Designing a minibinder against a Bacillota polyketide cyclase/dehydrase

Target sequence: MAEFTFQTEIYATSQAIWEMYTNLNKRRQWETDLEYILLNGDFATGTSGTMKLQNQPEMPYTLTSVIPQREYWDRTEIPDAGIAICFGHEFTDMGDGTLVKISANLEKSTAITEEEILFLAQVFSDTPQAVLTIKKMVENKND

Starting binder sequence: MSKKVYLQFKFYPLPPDYDPDDPNFDPDDYLVILNFEIDEEVFTKTFSDRIVEIIKEAMEEVKEAHKQ

All structures and binding outcomes described here were predicted by computation, and none was measured.

1. Pro15Ala, Ile55Val and Lys63Asp left the prediction about level with the starting design, which remained the running best. In the binder's second helix, Val55 still reached the target's Phe4, Leu118 and Ala121. Asp63 replaced a salt bridge to target Glu114 with a nearby like charge, suggesting that the bridge was dispensable. Binder loop position 15 made no lasting contact in either form.

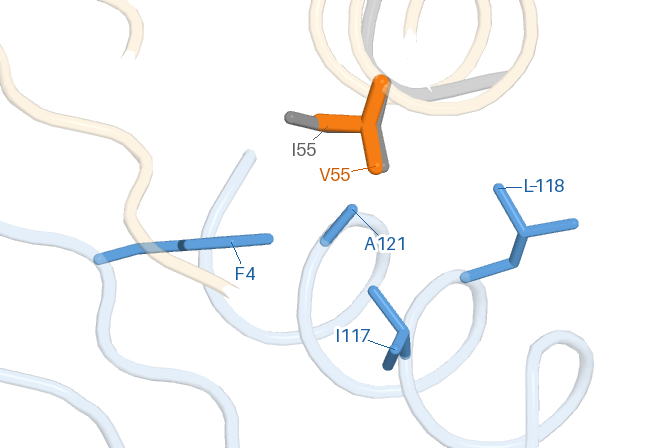
Ile55Val beside target Phe4, Ile117, Leu118 and Ala121, with the old side chain gray, the new one orange and target residues blue. Only one of the repeated predictions is pictured each time, with dashes for its possible hydrogen bonds; the text follows the consensus of the predictions, so the two can differ.

2. Met1His, Leu7Tyr and Phe11Asn were disfavored by the calculation. On the binder's first strand, Tyr7 reached more of the target's hydrophobic surface, but the small, polar Asn11 only grazed Ala2 and Ile117, where phenylalanine had packed. His1 also lost contact with target Tyr11. These losses may have outweighed the gain.

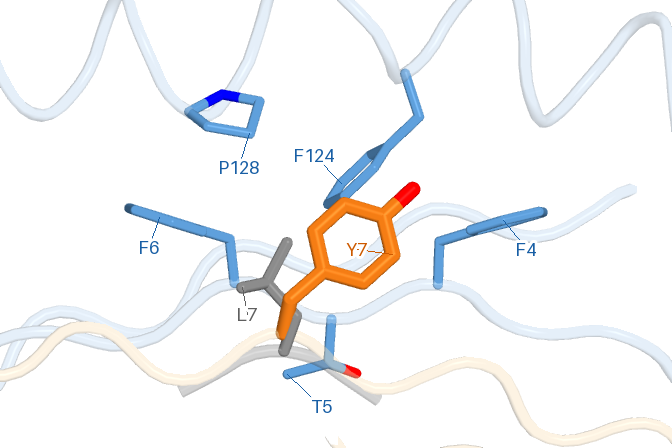
Leu7Tyr among target Phe4, Phe6, Phe124 and Pro128.

3. The calculation favored Gln8Lys, Pro13Phe and Ala65Lys, and this variant became the running best. Lys8 kept the backbone hydrogen bond to target Thr5, while Lys65 stayed clear of the target. In the loop after the binder's first strand, Phe13 packed against target Glu114, which proline had only brushed, and neighboring Leu14 gained a backbone bond to target Ile112. Removing proline's constraint may have let the loop settle.

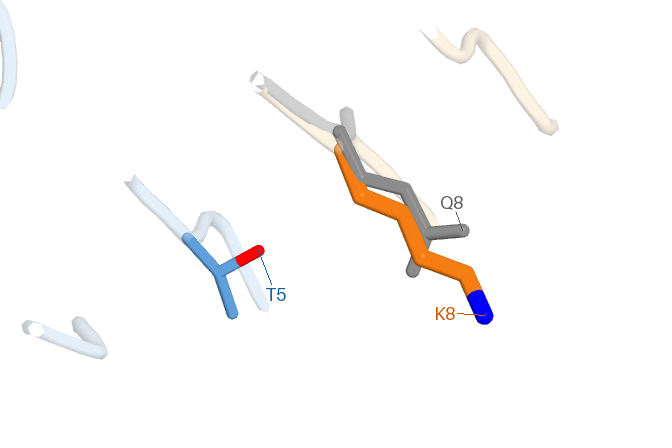
Gln8Lys opposite target Thr5.

4. Tyr12Trp, Ser48Trp and Glu60Arg made no appreciable difference and were not kept. From a binder loop, Trp48 covered target Ala121, Phe124, Ser125 and Pro128, and Arg60 removed a like charge near target Glu114. However, Trp12 lost the backbone bond to target Met1, and binder Leu14 lost its bond to Ile112. Gains and losses possibly cancelled.

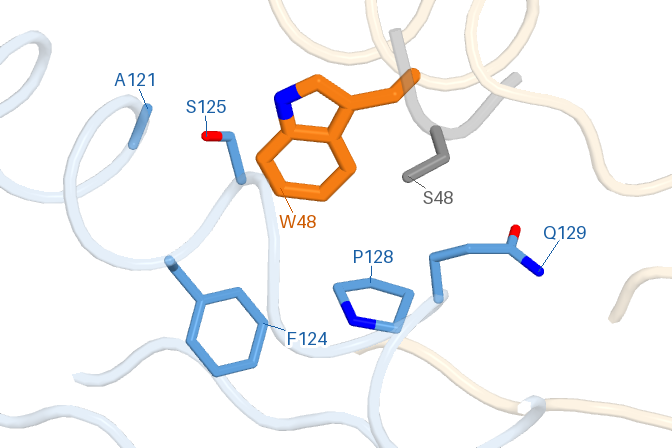
Ser48Trp beside target Ala121, Phe124, Ser125 and Pro128.

5. Leu7Pro, Lys8Arg and Phe9Ile, all in the binder's first strand, were disfavored. Arg8 added a salt bridge to target Glu3, but Ile9 touched only Phe4, whereas phenylalanine had also reached Phe124. Pro7 still met target Phe6, though proline lacks an amide hydrogen and generally suits strands poorly. Either the shorter reach or the proline could have been costly.

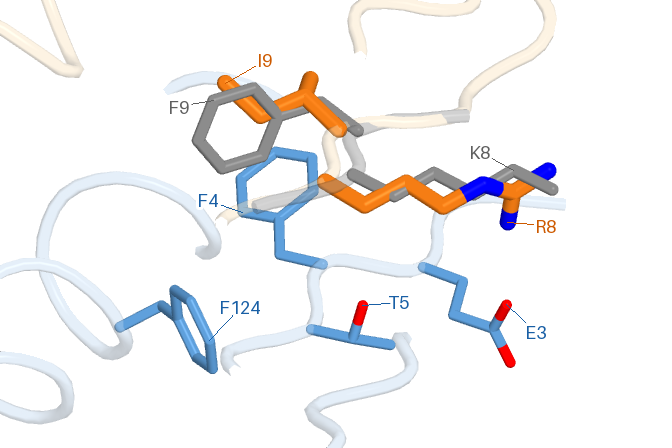
Lys8Arg and Phe9Ile with target Glu3, Phe4, Thr5 and Phe124.

6. Tyr6Gln, Lys10Tyr and Phe11Trp also fared worse than the running best. Gln6 traded packing against target Gln7 for a hydrogen bond, while Tyr10 and Trp11 kept their predecessors' partners. Farther along, binder Tyr12 stopped packing on target Met1 and Leu14 lost its bond to Ile112, so the bulkier rings may have nudged the end of the strand.

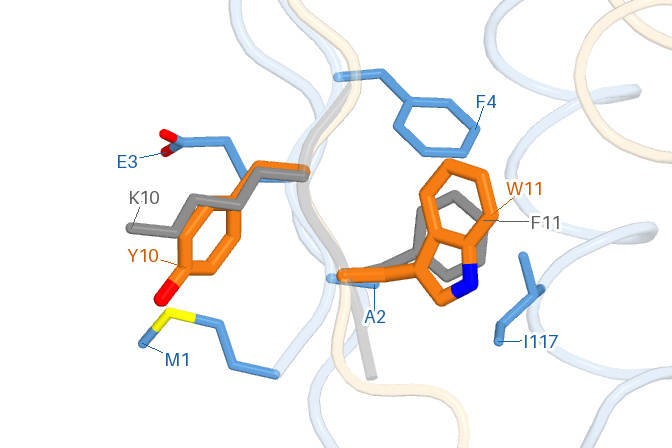
Phe11Trp and Lys10Tyr near target Met1, Ala2, Glu3, Phe4 and Ile117.

7. With Phe13Asn, Pro16Trp and Lys56Tyr the calculation was indifferent, and the running best stood. Asn13 both packed against and hydrogen-bonded to target Glu114, Trp16 found no stable partner, and Tyr56 took over lysine's contact with target Leu118. Binder Leu14 again lost its bond to Ile112, so that loss alone seemed insufficient to explain a decline.

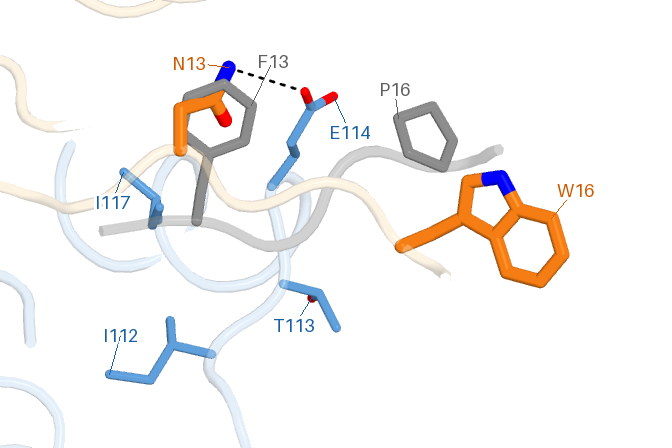
Phe13Asn and Pro16Trp near target Ile112, Thr113, Glu114 and Ile117.

8. Leu7Ala, Phe9His and Phe11Gln were strongly disfavored, and no reliable bound structure emerged. The original side chains had formed one face of the binder's strand, lying against target Ala2, Phe4, Phe6, Ile117 and Phe124. Making them smaller or more polar together probably removed the hydrophobic support for strand pairing.

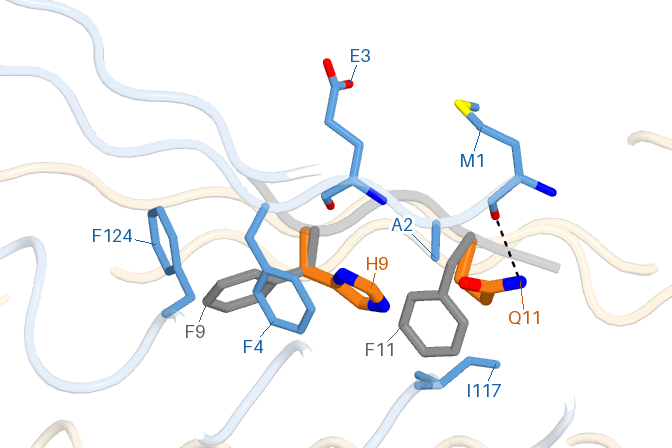
Phe11Gln and Phe9His with target Ala2, Phe4, Ile117 and Phe124.

9. Thr44Val, Asp49Ser and His66Asn were favored and carried forward into the running best. In the binder's first helix, Val44 lightly touched target Leu132, whereas threonine had brushed Gln129. Positions 49 and 66 had no persistent target contact before or after, and binder Glu40 lost its packing on target Lys135. These contacts did not explain the gain.

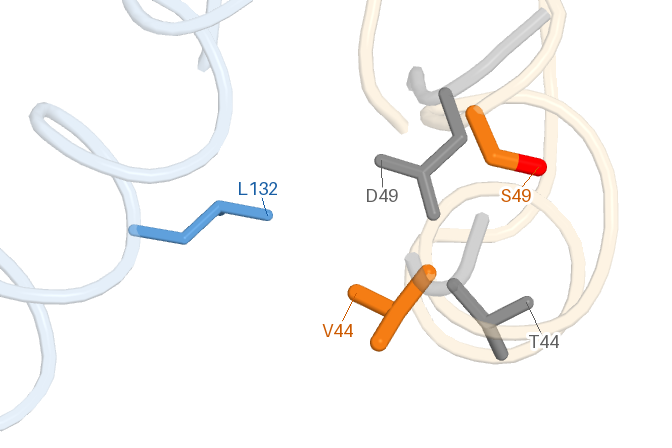
Thr44Val and Asp49Ser, shown with target Leu132.

10. The calculation disfavored Lys8Glu, Phe13Tyr and Phe43Ile. Glu8 kept the backbone bond to target Thr5, and Tyr13 still lay against Glu114. In the binder's first helix, however, Phe43 had spanned target Phe6, Pro128 and Leu132, and isoleucine reached only Pro128. Leaving that hydrophobic patch partly unfilled was a plausible cause.

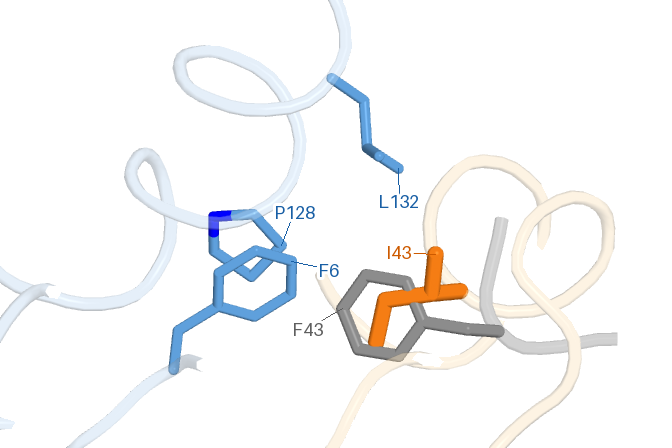
Phe43Ile facing target Phe6, Pro128 and Leu132.

11. Pro27Ile, Leu34Gln and Lys56Arg gave a variant that the calculation favored, making it the running best. Arg56 rested on target Leu118 just as lysine had. Position 27, in a loop, and position 34, in the binder's second strand, remained off the interface. With contacts unchanged, an effect on the binder's own fold was possible but unproven.

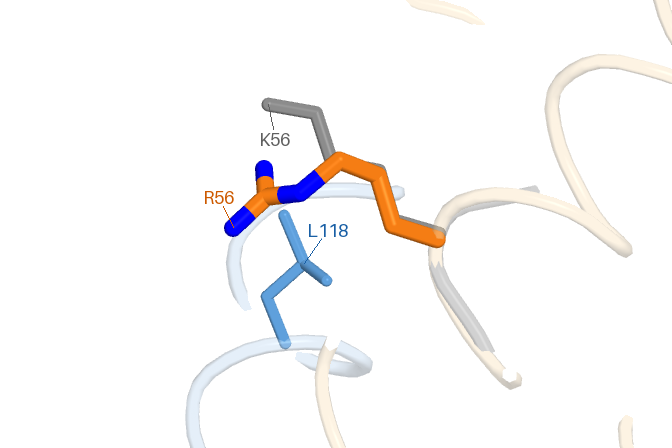
Lys56Arg beside target Leu118.

12. Lys10Pro, Leu14Gln and Pro16Ser were heavily disfavored, leaving the binder's placement uncertain. Lys10 had paired its backbone with target Glu3, and proline cannot donate a backbone hydrogen bond. In the adjoining loop, Leu14 had packed on target Ala111 and bonded to the backbone of Ile112 and Glu114, which Pro16 only grazed. Strand and loop may both have been disrupted.

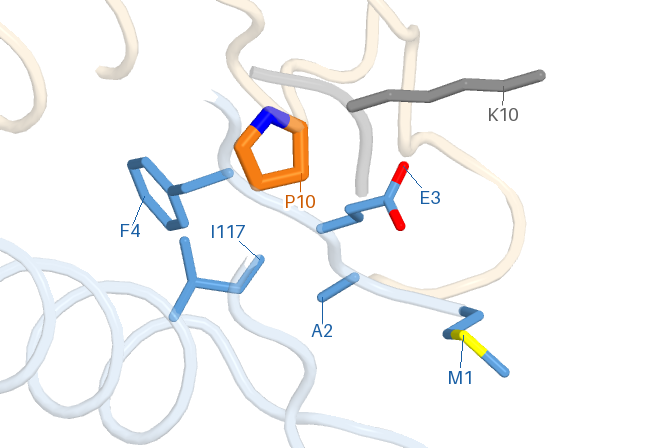
Lys10Pro with target Met1, Ala2, Glu3, Phe4 and Ile117.

13. Leu14Tyr, Pro16Tyr and Lys63Asn were disfavored. Neither tyrosine held a target contact, so position 14 gave up both its packing on target Ala111 and its backbone bonds. Asn63 lost the salt bridge to target Glu114. Because variant 1 had tolerated losing that bridge, the detached loop seemed the likelier cause.

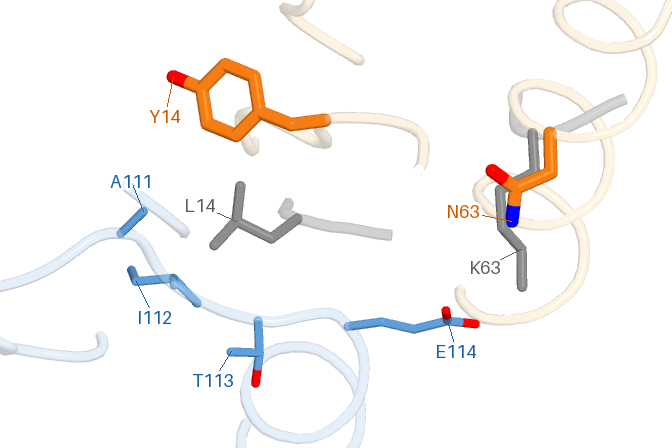
Leu14Tyr and Lys63Asn near target Ala111, Ile112, Thr113 and Glu114.

14. Lys4Ser, Leu7Ala and Tyr12Leu together were disfavored by the calculation. Ser4 lost the hydrogen bond to target Thr8, Ala7 scarcely reached Phe6, and Leu12 kept its backbone bond to Met1 without packing against it. Smaller side chains along the binder's strand apparently left it less well supported.

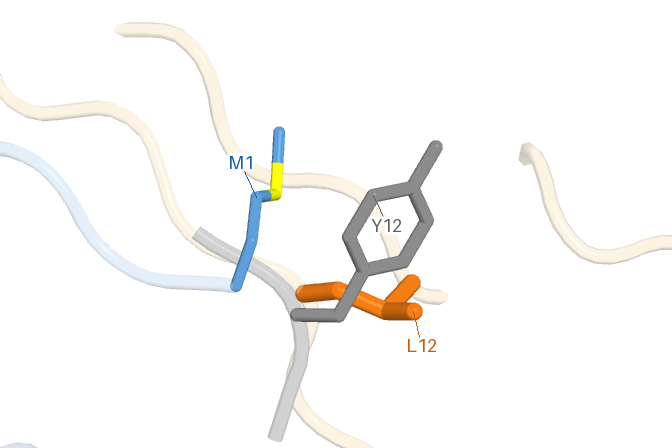
Tyr12Leu next to target Met1.

15. The prediction declined with Tyr6Gln, Glu40Asp and Phe43Leu. Gln6 again exchanged packing on target Gln7 for a hydrogen bond. The shorter Asp40 withdrew from target Leu132, and Leu43 left the whole patch that phenylalanine had covered, although binder Glu41 picked up Leu132 and Lys135. As in variant 10, an aliphatic side chain seemed a poor substitute at position 43.

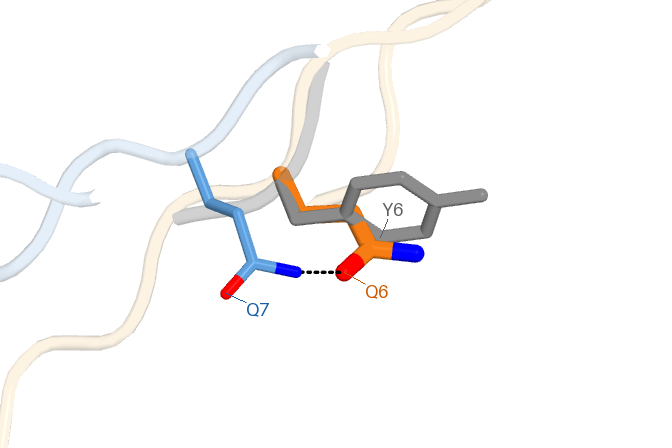
Tyr6Gln opposite target Gln7.

16. Lys10Ile, Glu40Tyr and Val44Leu were disfavored, and the binder moved on the target. Ile10 bonded to the backbone of target Thr5 instead of Glu3, and binder Lys8 paired with Gln7, indicating that the strand had slipped in register. Tyr40 packed on target Leu132 and Lys136, and Leu44 on Gln129. Which mutation drove the shift was unresolved.

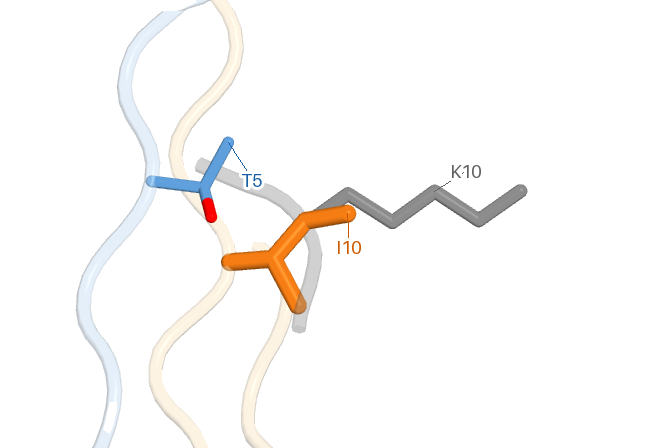
Lys10Ile near target Thr5, with the old binder laid onto the new pose.

17. Lys4Glu, Phe13Gln and Val52Ala were sharply disfavored. Glu4 kept the bond to target Thr8, and Gln13 engaged Glu114 much as asparagine had in variant 7. In the binder's second helix, Ala52 retained target Ala121 but lost Gln122, while binder Phe9 lost Phe124 and Leu14 lost Ala111. Looser packing may have contributed, but these changes hardly accounted for so large a decline.

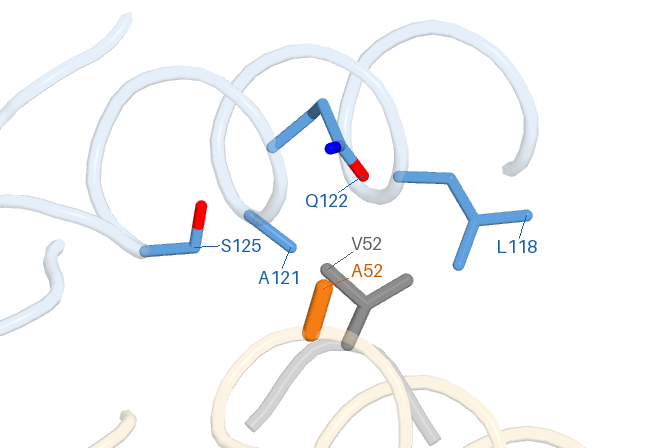
Val52Ala facing target Leu118, Ala121, Gln122 and Ser125.

18. Lys8His, Arg56Thr and Lys63Ile were neither favored nor disfavored, and were not retained. His8 preserved the backbone bond to target Thr5. Thr56 only skimmed target Leu118, and Ile63 gave up the salt bridge to Glu114, while binder Glu40 formed one with Lys135. Both mutated helix positions appeared to be peripheral.

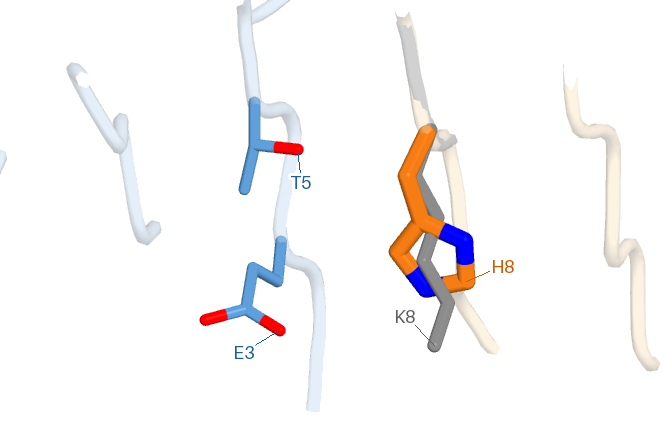
Lys8His near target Glu3 and Thr5.

19. The calculation disfavored Lys10Trp, Phe13Ile and Pro16Lys. Trp10 kept its contacts with target Met1 and Glu3, Ile13 still packed on Glu114, and Lys16 made no lasting contact. The losses lay nearby, as binder Phe9 left target Phe124 and Leu14 lost Ala111 and its bond to Ile112. The mutations may have displaced the strand and loop indirectly.

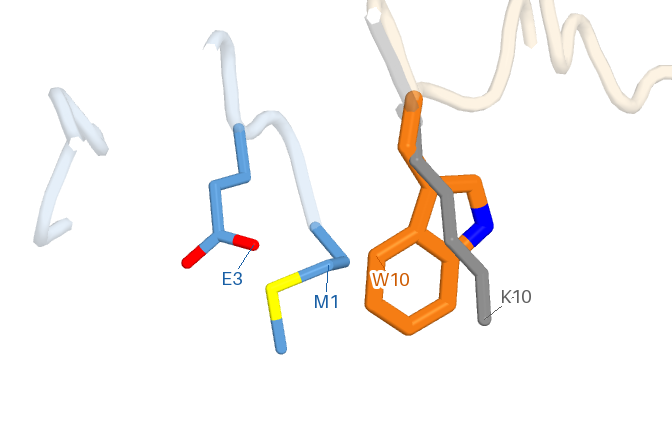
Lys10Trp beside target Met1 and Glu3.

The best design overall was variant 11, which also carried the mutations of variants 3 and 9. It was strongly favored over the starting design, and its interface was predicted with confidence.

Final binder sequence: MSKKVYLKFKFYFLPPDYDPDDPNFDIDDYLVIQNFEIDEEVFVKTFSSRIVEIIREAMEEVKEKNKQ

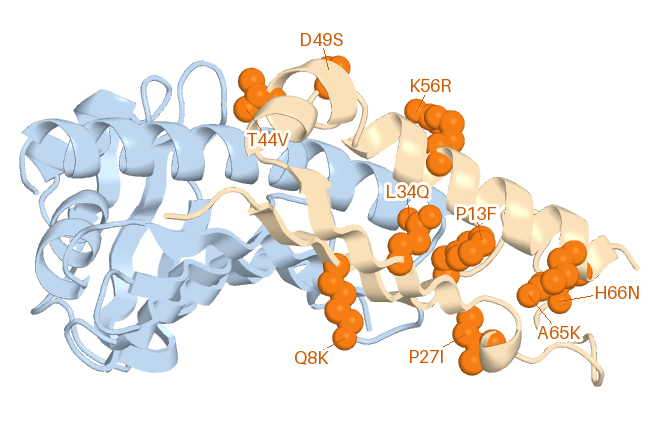
The whole final complex, with the target pale blue, the binder pale orange and side chains that differ from the start as orange spheres.

Against this target, the predictions favored a binder strand paired in register with the target's first strand, through backbone bonds from binder positions 6, 8, 10 and 12 to target Gln7, Thr5, Glu3 and Met1. Between these, hydrophobic Leu7, Phe9 and Phe11 covered target Ala2, Phe4, Phe6, Ile117 and Phe124. The favored design continued with Leu14 against the target loop at Ala111 and used aromatic Phe43 to span target Phe6, Pro128 and Leu132. Its second helix laid nonpolar Ile51, Val52, Ile55 and Met59 along the target's helical surface from Glu114 to Pro128. Binder positions 56 and 63 accepted varied side chains, and added salt bridges brought no evident benefit.

Variants were disfavored when they put proline in the pairing strand, small or polar residues on its hydrophobic face, or aliphatic residues at position 43. The same held for those that replaced Tyr6, Lys10 or Leu14, or shrank Val52. Since mutations always came in groups, these preferences remained inferences from the predictions.